The target was an HTH hxlR-type domain-containing protein from unclassified Theionarchaea, possibly a single domain of the full protein. The site was a largely helical surface that mixed charged and hydrophobic side chains, and the binder was an antibody Fv.

Target sequence: MKIQEAFFKMLGSKAAVRILQYLGTEKRVKYRDLQQFVNTHTLNVRIKDLLNHGLIEHHLTREETRREWYELTEKGKKVVELLDKLIETVEY

Starting design: VH: QVQLVQSGAEVKKPGASVKVSCKASGYTFTGFYINWVRQAPGQGLEWMGDIDAENGETQYDKKFQGRVTMTRDTSISTAYMELSRLRSDDTAVYYCARSLVFGYLKLGAAVWGQGTTVTVSS VL: DIQMTQSPSFLSASVGDRVTITCRASQGIINDLAWYQQKPEKAPKRLIYAAARLSSGVPSRFSGSGSGTEFTLTISSLQPEDFATYYCQQTYGDTSTFGQGTKLEIK

Folding the sequences together gives this model.
């Protein structure tokens, strides 16, 4: 599957757009927060896809308490902006 | 420009039926859902149902099941809502409204018709 | 059926005030919620979709927040043209439901 085809297939997959838009609204997002959108198996696949396409990044600190979260990358922020414009264009 | 234009006002007697039309223009009709929403005088918005313009599949609010029929004619980009066995409390403005599902996300209705007043009186 | 309950039902405020309207769902709806403004004798206008995404052409003083069962619409600095009735709508289920509405009057 070519890179463009894989990217659009991933973006159209269940929860992909919802996760990206949620991260666009919430700066730091824990795995548990994403579980509200989809079952665990699908969520793991989507997170892996989003990481592999460079749209999100995983953060981990191991100080006195272990903290993990996800954020949009700069590329991910641009994709969310383009998704907003696509929705506007399709609706108006 | 995307537009939904509804048929004109109707006056009906109890027990009759009404069929309201909603003609779409400025976009690919089959790519969206058409919702029907009514509003009685001084009251809030009440979702009645929707229709997938592509395949004609419908969902109705339980309150209207058995009395409402939603259809569409893709050849003239027009949706219809028919409400039967009318009662005085069916007096309302009836709106059609276009909604989009984007990436499995239902966005609500961005484009609305002008409304059709249906008055049911003896 | 998913019930949507708005509060308050009626609100009176002054120009420049910060106004918050809340909407509670009878079950979790994730972020599948839209907000509408309706002026007298006009069709509703969608302000917000997906709980927090601003619709095209809507002033930035409008914002939405929440997920799960509790949602808010905020107008950061009320303007005279914001006199209207506001509705939330759940878009999660196979069928949809509006809240009962919040009528906002400007003093």

Every structure and every effect on binding described here came from computation, not from experiment. Residues are numbered sequentially along each chain, without an antibody numbering scheme. Binder residues are marked VH or VL, and the rest belong to the target.

In the starting model, CDR-H3 laid VH Leu100, Phe102 and Leu107 along the target helix bearing Leu83, Ile87, Val90 and Glu91, while VH Tyr104 rested on the target loop at Ser13 and Lys14. The light chain supplied salt bridges, pairing VL Asp32 with Arg18, VL Arg46 with Glu91, and VL Arg53 with Asp84.

In the first design, VL Asp32Ser greatly weakened predicted binding. The aspartate in CDR-L1 had offered a negative charge to the target's Arg18. Serine is shorter and neutral, so it could not form that salt bridge, and the complex could no longer be modelled reliably. The starting design was kept.

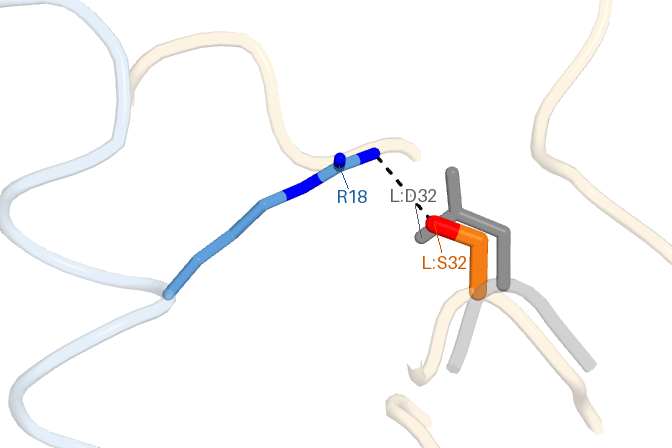
VL Asp32Ser is shown beside target Arg18, with the old side chain in gray, the new one in orange and the target residue in blue. These views use one predicted model apiece and draw its polar contacts as dashes; the discussion ignores those that don't recur across predictions.

In the VH Gly108Glu variant, predicted recognition of the target was far poorer. This CDR-H3 glycine had only grazed Glu91, and with glutamate in its place no dependable binding arrangement emerged. A side chain may have crowded the loop or brought negative charge too near Glu91, although the two explanations could not be separated. The edit was dropped.

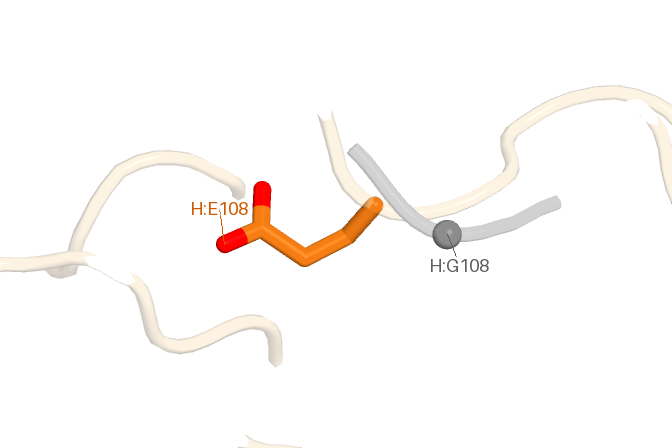
VH Gly108Glu is shown with no target residue near enough to be drawn.

Design 3 carried VL Asp32Tyr: computed binding deteriorated sharply against the best design so far, which remained the start. A bulky, neutral ring replaced the charged partner of Arg18, and the Fv's position on the target became uncertain. Aromatic rings can stack against arginine, but nothing suggested that this made up for the salt bridge.

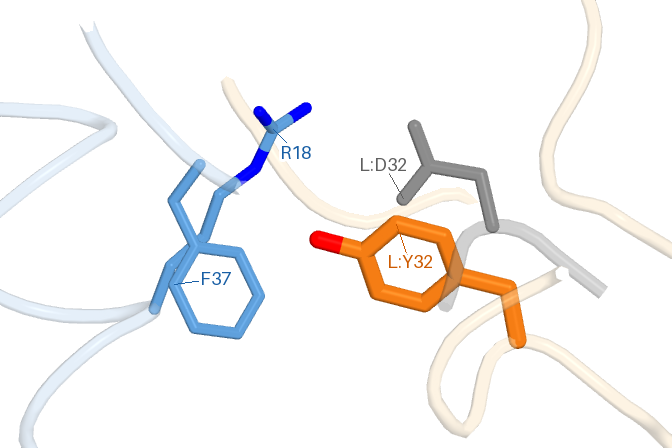
VL Asp32Tyr is shown with target Arg18 and Phe37.

Together, VL Asp32Trp and VL Ala52Thr greatly weakened predicted binding. The first removed the charge facing Arg18, and the second enlarged a CDR-L2 residue that had lightly brushed Thr25. No trustworthy model of the complex resulted. Loss of the salt bridge was a plausible cause, given the earlier edits at VL position 32, but the threonine's share was unknown. Neither edit was kept.

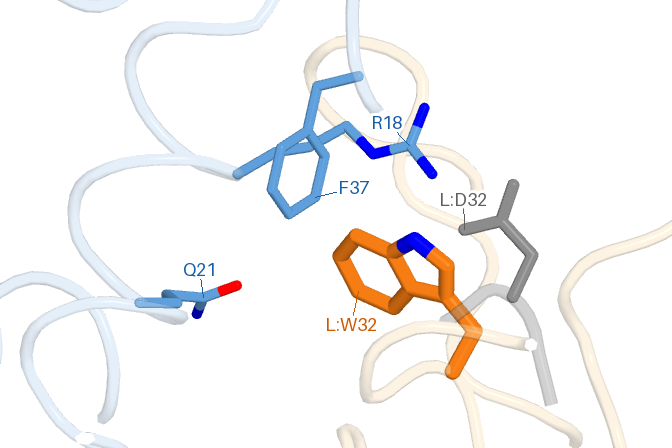
VL Asp32Trp is shown with target Arg18, Gln21 and Phe37.

In the VL Asn31Gln variant, modelled recognition was better. The CDR-L1 asparagine had made only glancing contact with Arg18 and Phe37. Glutamine carries the same amide on a longer chain, and it settled against Tyr22, so the extra reach may have helped. Elsewhere, framework residue VH Val2 came to rest on Tyr92. This became the best design so far.

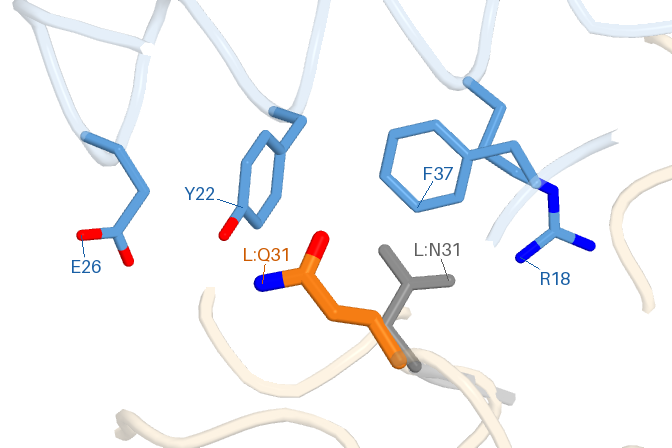
VL Asn31Gln is shown with target Arg18, Tyr22, Glu26 and Phe37.

Design 6 added VH Gly103Phe: predicted binding improved over the best design so far. Lacking a side chain, the CDR-H3 glycine had scarcely reached Val17, whereas the phenyl ring lay against Leu11, Gly12 and Val17. A glycine in a target helix leaves room for a flat ring to approach, and burial of this nonpolar patch probably explained the gain. The edit was carried forward alongside VL Asn31Gln.

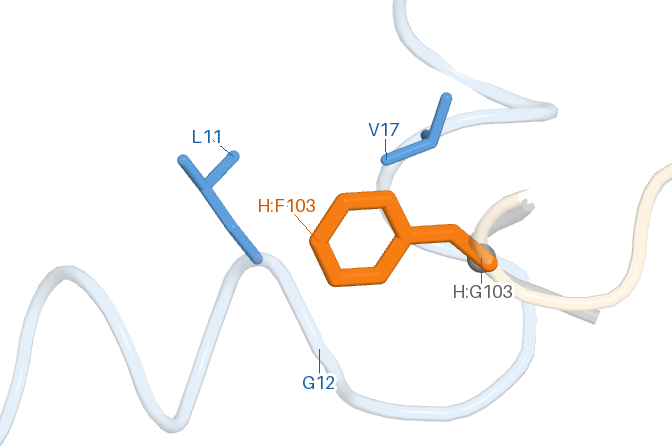
VH Gly103Phe is shown with target Leu11, Gly12 and Val17.

The pair VH Arg98Gln and VH Leu105Ser had essentially no effect on predicted binding. Within CDR-H3, the arginine had leaned on Glu91 and hydrogen-bonded to its backbone, while glutamine made no lasting contact. The leucine had covered Val17 and Arg18, and serine instead formed a hydrogen bond to Arg18. VH Phe102 also gained contact with Val17, and the VH Tyr104 backbone hydrogen-bonded to Arg18. Gains may have offset losses, and the pair was not adopted.

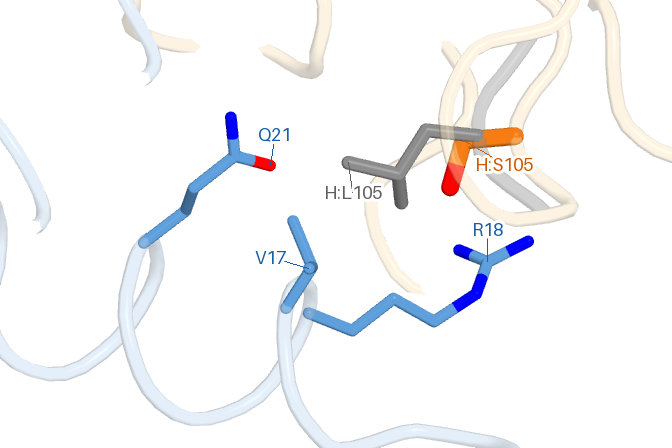
VH Leu105Ser is shown with target Val17, Arg18 and Gln21.

In the VL Arg53Thr variant, predicted recognition was poorer. The CDR-L2 arginine had lain against Gln21 and formed a salt bridge with Asp84. Threonine, short and uncharged, retained only a marginal contact with Asp84. Reach and positive charge both appeared useful here, and the arginine stayed.

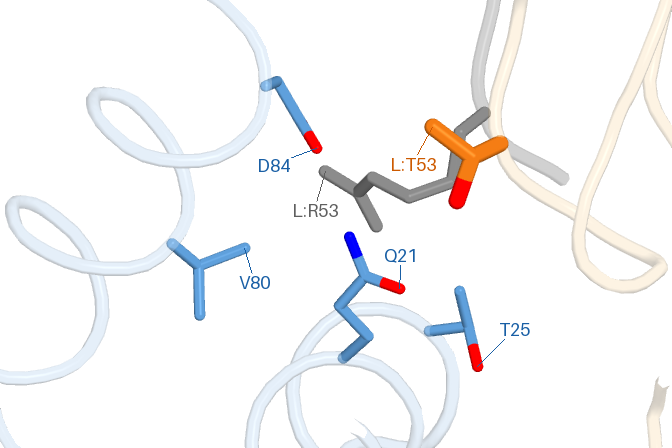
VL Arg53Thr is shown with target Gln21, Thr25, Val80 and Asp84.

Design 9 combined VH Arg98Lys with VH Phe102Tyr: computed binding deteriorated against the best design so far. Lysine preserved the hydrogen bond to the Glu91 backbone but lost the arginine's packing. The phenylalanine had contacted Leu83, Leu86 and Ile87, whereas tyrosine held only Ile87, perhaps because its hydroxyl suited this aliphatic surface poorly. A new contact between VH Val111 and Tyr92 did not compensate. Either edit could have caused the decline, and both were discarded.

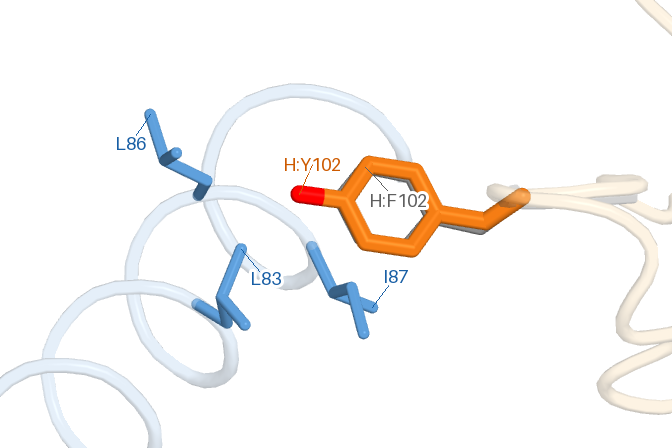
VH Phe102Tyr is shown with target Leu83, Leu86 and Ile87.

VL Asp32Asn weakened predicted binding. Asparagine has nearly the shape of aspartate but no charge, and the salt bridge to Arg18 dwindled to a faint contact, although the VH Tyr104 backbone gained a hydrogen bond to that arginine. This close comparison pointed to the charge itself as the valuable feature. The aspartate was retained.

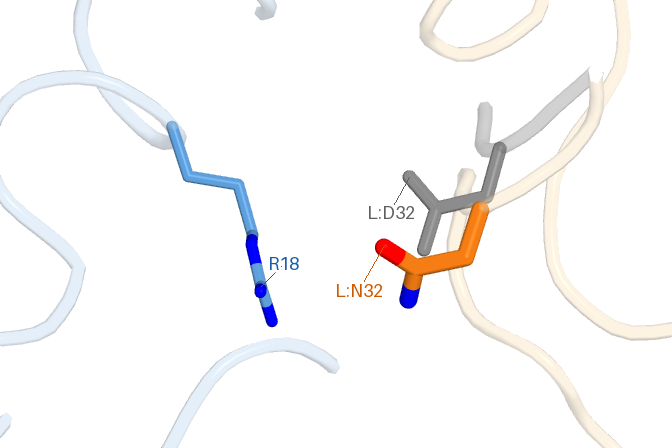
VL Asp32Asn is shown with target Arg18.

In the VH Leu100Ile variant, modelled recognition was intact, at about the same level. Both isomers rested on Val90 and Glu91, and the hydrogen bond from the VH Tyr104 backbone to Arg18 appeared again. This CDR-H3 position seemed indifferent to where its aliphatic side chain branched. With no clear gain, leucine was kept.

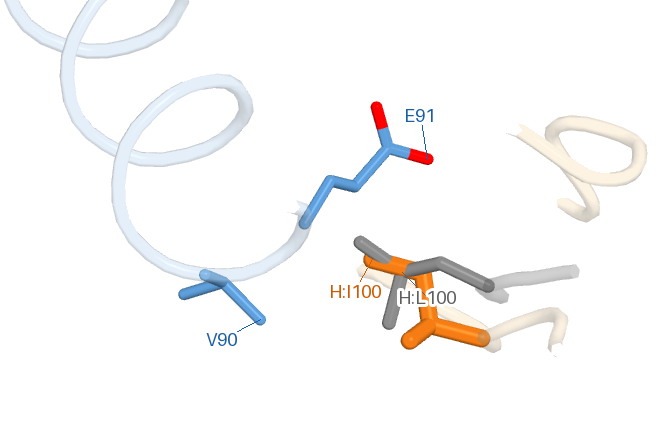
VH Leu100Ile is shown with target Val90 and Glu91.

Design 12 carried VL Asp32Thr: predicted binding fell below that of the best design so far. Threonine lost the salt bridge to Arg18 and found no stable contact of its own, and VL Arg53 also lost its packing against Gln21. Another neutral residue had thus failed to replace the carboxylate, and the edit was dropped. The contacts did not explain why threonine cost less than serine had in the starting design.

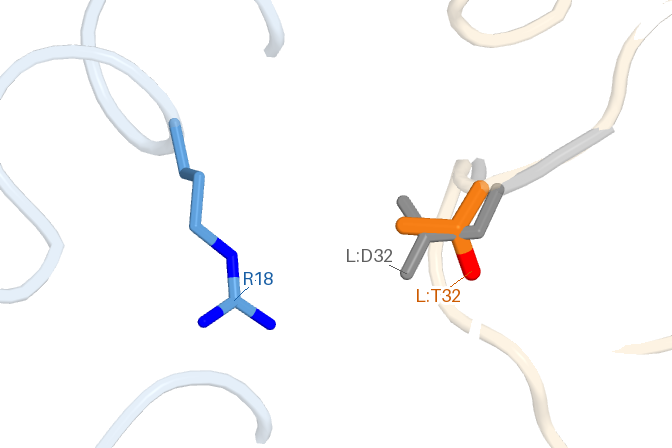
VL Asp32Thr is shown with target Arg18.

VL Ile30Lys left predicted binding about the same. The CDR-L1 isoleucine had sat against Gln36 and Phe37. Lysine ran alongside Arg18 and Phe37 and hydrogen-bonded to the Phe37 backbone, but it also placed a positive charge near that of Arg18. Meanwhile, VL Gln31 left Tyr22 to pack against Arg18 and hydrogen-bond with it. Repulsion may have cancelled the benefit of the new bonds, and the edit was not carried forward.

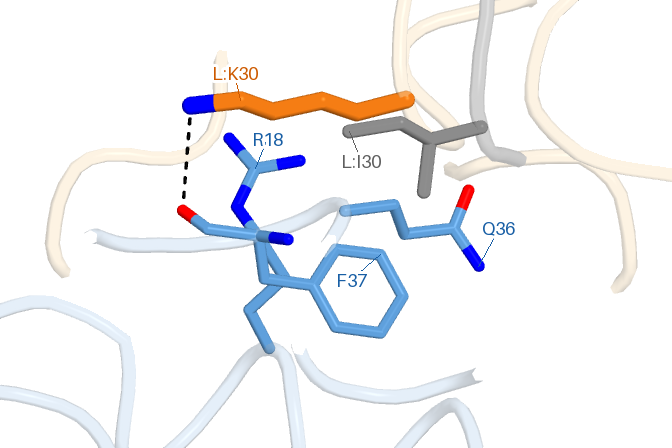
VL Ile30Lys is shown with target Arg18, Gln36 and Phe37.

In the VH Leu105Gly variant, computed recognition was essentially unchanged. Removing the side chain gave up its packing on Val17 and Arg18 and left only a slight touch on the latter, while VH Phe102 picked up contact with Val17. As with the serine-containing design, the leucine appeared dispensable, possibly because a neighbor covered part of the same surface. Its removal offered no advantage, so it stayed.

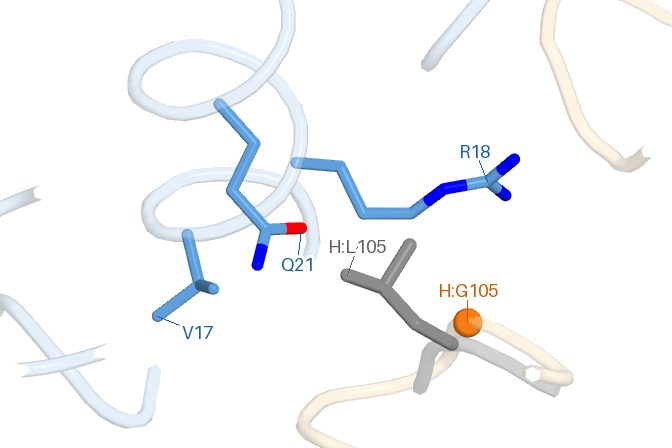
VH Leu105Gly is shown with target Val17, Arg18 and Gln21.

Design 15 combined VL Gln31Asn, a return to the starting residue, with VL Thr91Val: predicted binding improved over the best design so far. Where glutamine had rested on Tyr22, asparagine now hydrogen-bonded to Arg18 and lay against Phe37. The VH Tyr104 backbone also bonded to Arg18, while VH Phe102 lost contact with Leu83. At VL position 91, in CDR-L3, neither threonine nor valine made a persistent contact with the target. Exchanging a hydroxyl for a methyl group might have adjusted the neighboring loops, but the contacts did not establish this, and neither edit was tested alone in this background. Both were carried forward.

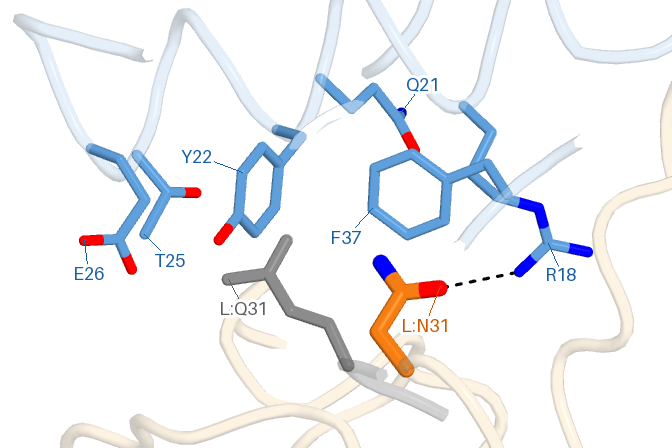
VL Gln31Asn is shown with target residues including Arg18, Tyr22 and Phe37.

VH Phe103Glu greatly weakened predicted binding. The ring had covered Gly12 and Val17, and with glutamate there the Fv could not be placed reliably. Burying a carboxylate on a nonpolar patch strips away its water without supplying a partner, which probably accounted for the loss and agreed with the earlier advantage of phenylalanine over glycine. The edit was rejected.

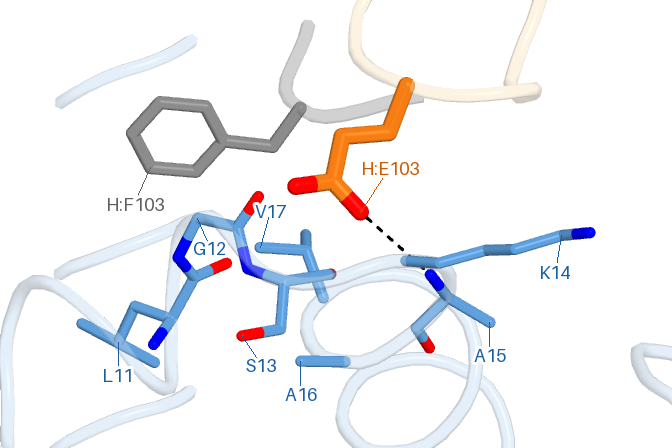
VH Phe103Glu is shown with the target segment from Leu11 to Val17.

Design 15 was the best overall. It differed from the start only by VH Gly103Phe and VL Thr91Val, yet its predicted binding was far better, and its interface was modelled with confidence.

Final design: VH: QVQLVQSGAEVKKPGASVKVSCKASGYTFTGFYINWVRQAPGQGLEWMGDIDAENGETQYDKKFQGRVTMTRDTSISTAYMELSRLRSDDTAVYYCARSLVFFYLKLGAAVWGQGTTVTVSS VL: DIQMTQSPSFLSASVGDRVTITCRASQGIINDLAWYQQKPEKAPKRLIYAAARLSSGVPSRFSGSGSGTEFTLTISSLQPEDFATYYCQQVYGDTSTFGQGTKLEIK

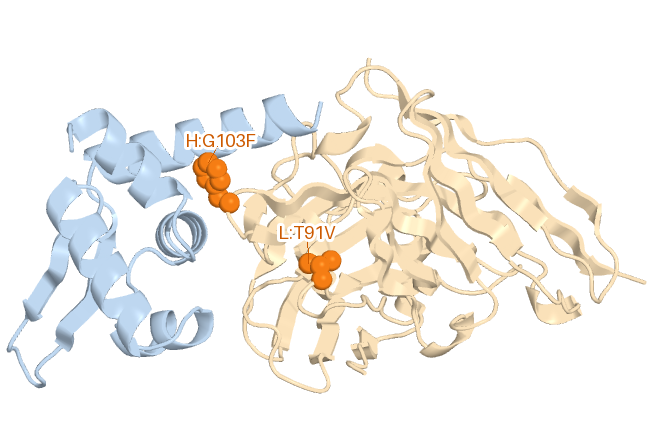
The whole final complex is shown with the target in pale blue, the binder in pale orange and the side chains that differ from the start as orange spheres.

Taken together, the predictions favored a binder that matched the target's charges and covered its nonpolar patches. The clearest preferences were for aspartate at VL 32, facing Arg18, a long, positive arginine at VL 53, reaching Gln21 and Asp84, and phenylalanine at VH 103, over Gly12 and Val17. In the final model, VL Asn31 and the VH Tyr104 backbone added hydrogen bonds to Arg18. VL Asn31 and VL Val91 were favored as a pair, as were VH Arg98 against Glu91 and VH Phe102 against Ile87. The salt bridge from VL Arg46 to Glu91 was present in both the starting and final models, but its contribution was not tested.

The predictions allowed more freedom at VH 100, VH 105 and VL 30, where the substitutions tried changed little. They disfavored any of the neutral replacements for VL Asp32, whether small or aromatic, a short, uncharged residue at VL 53, and glutamate at VH 103 or VH 108.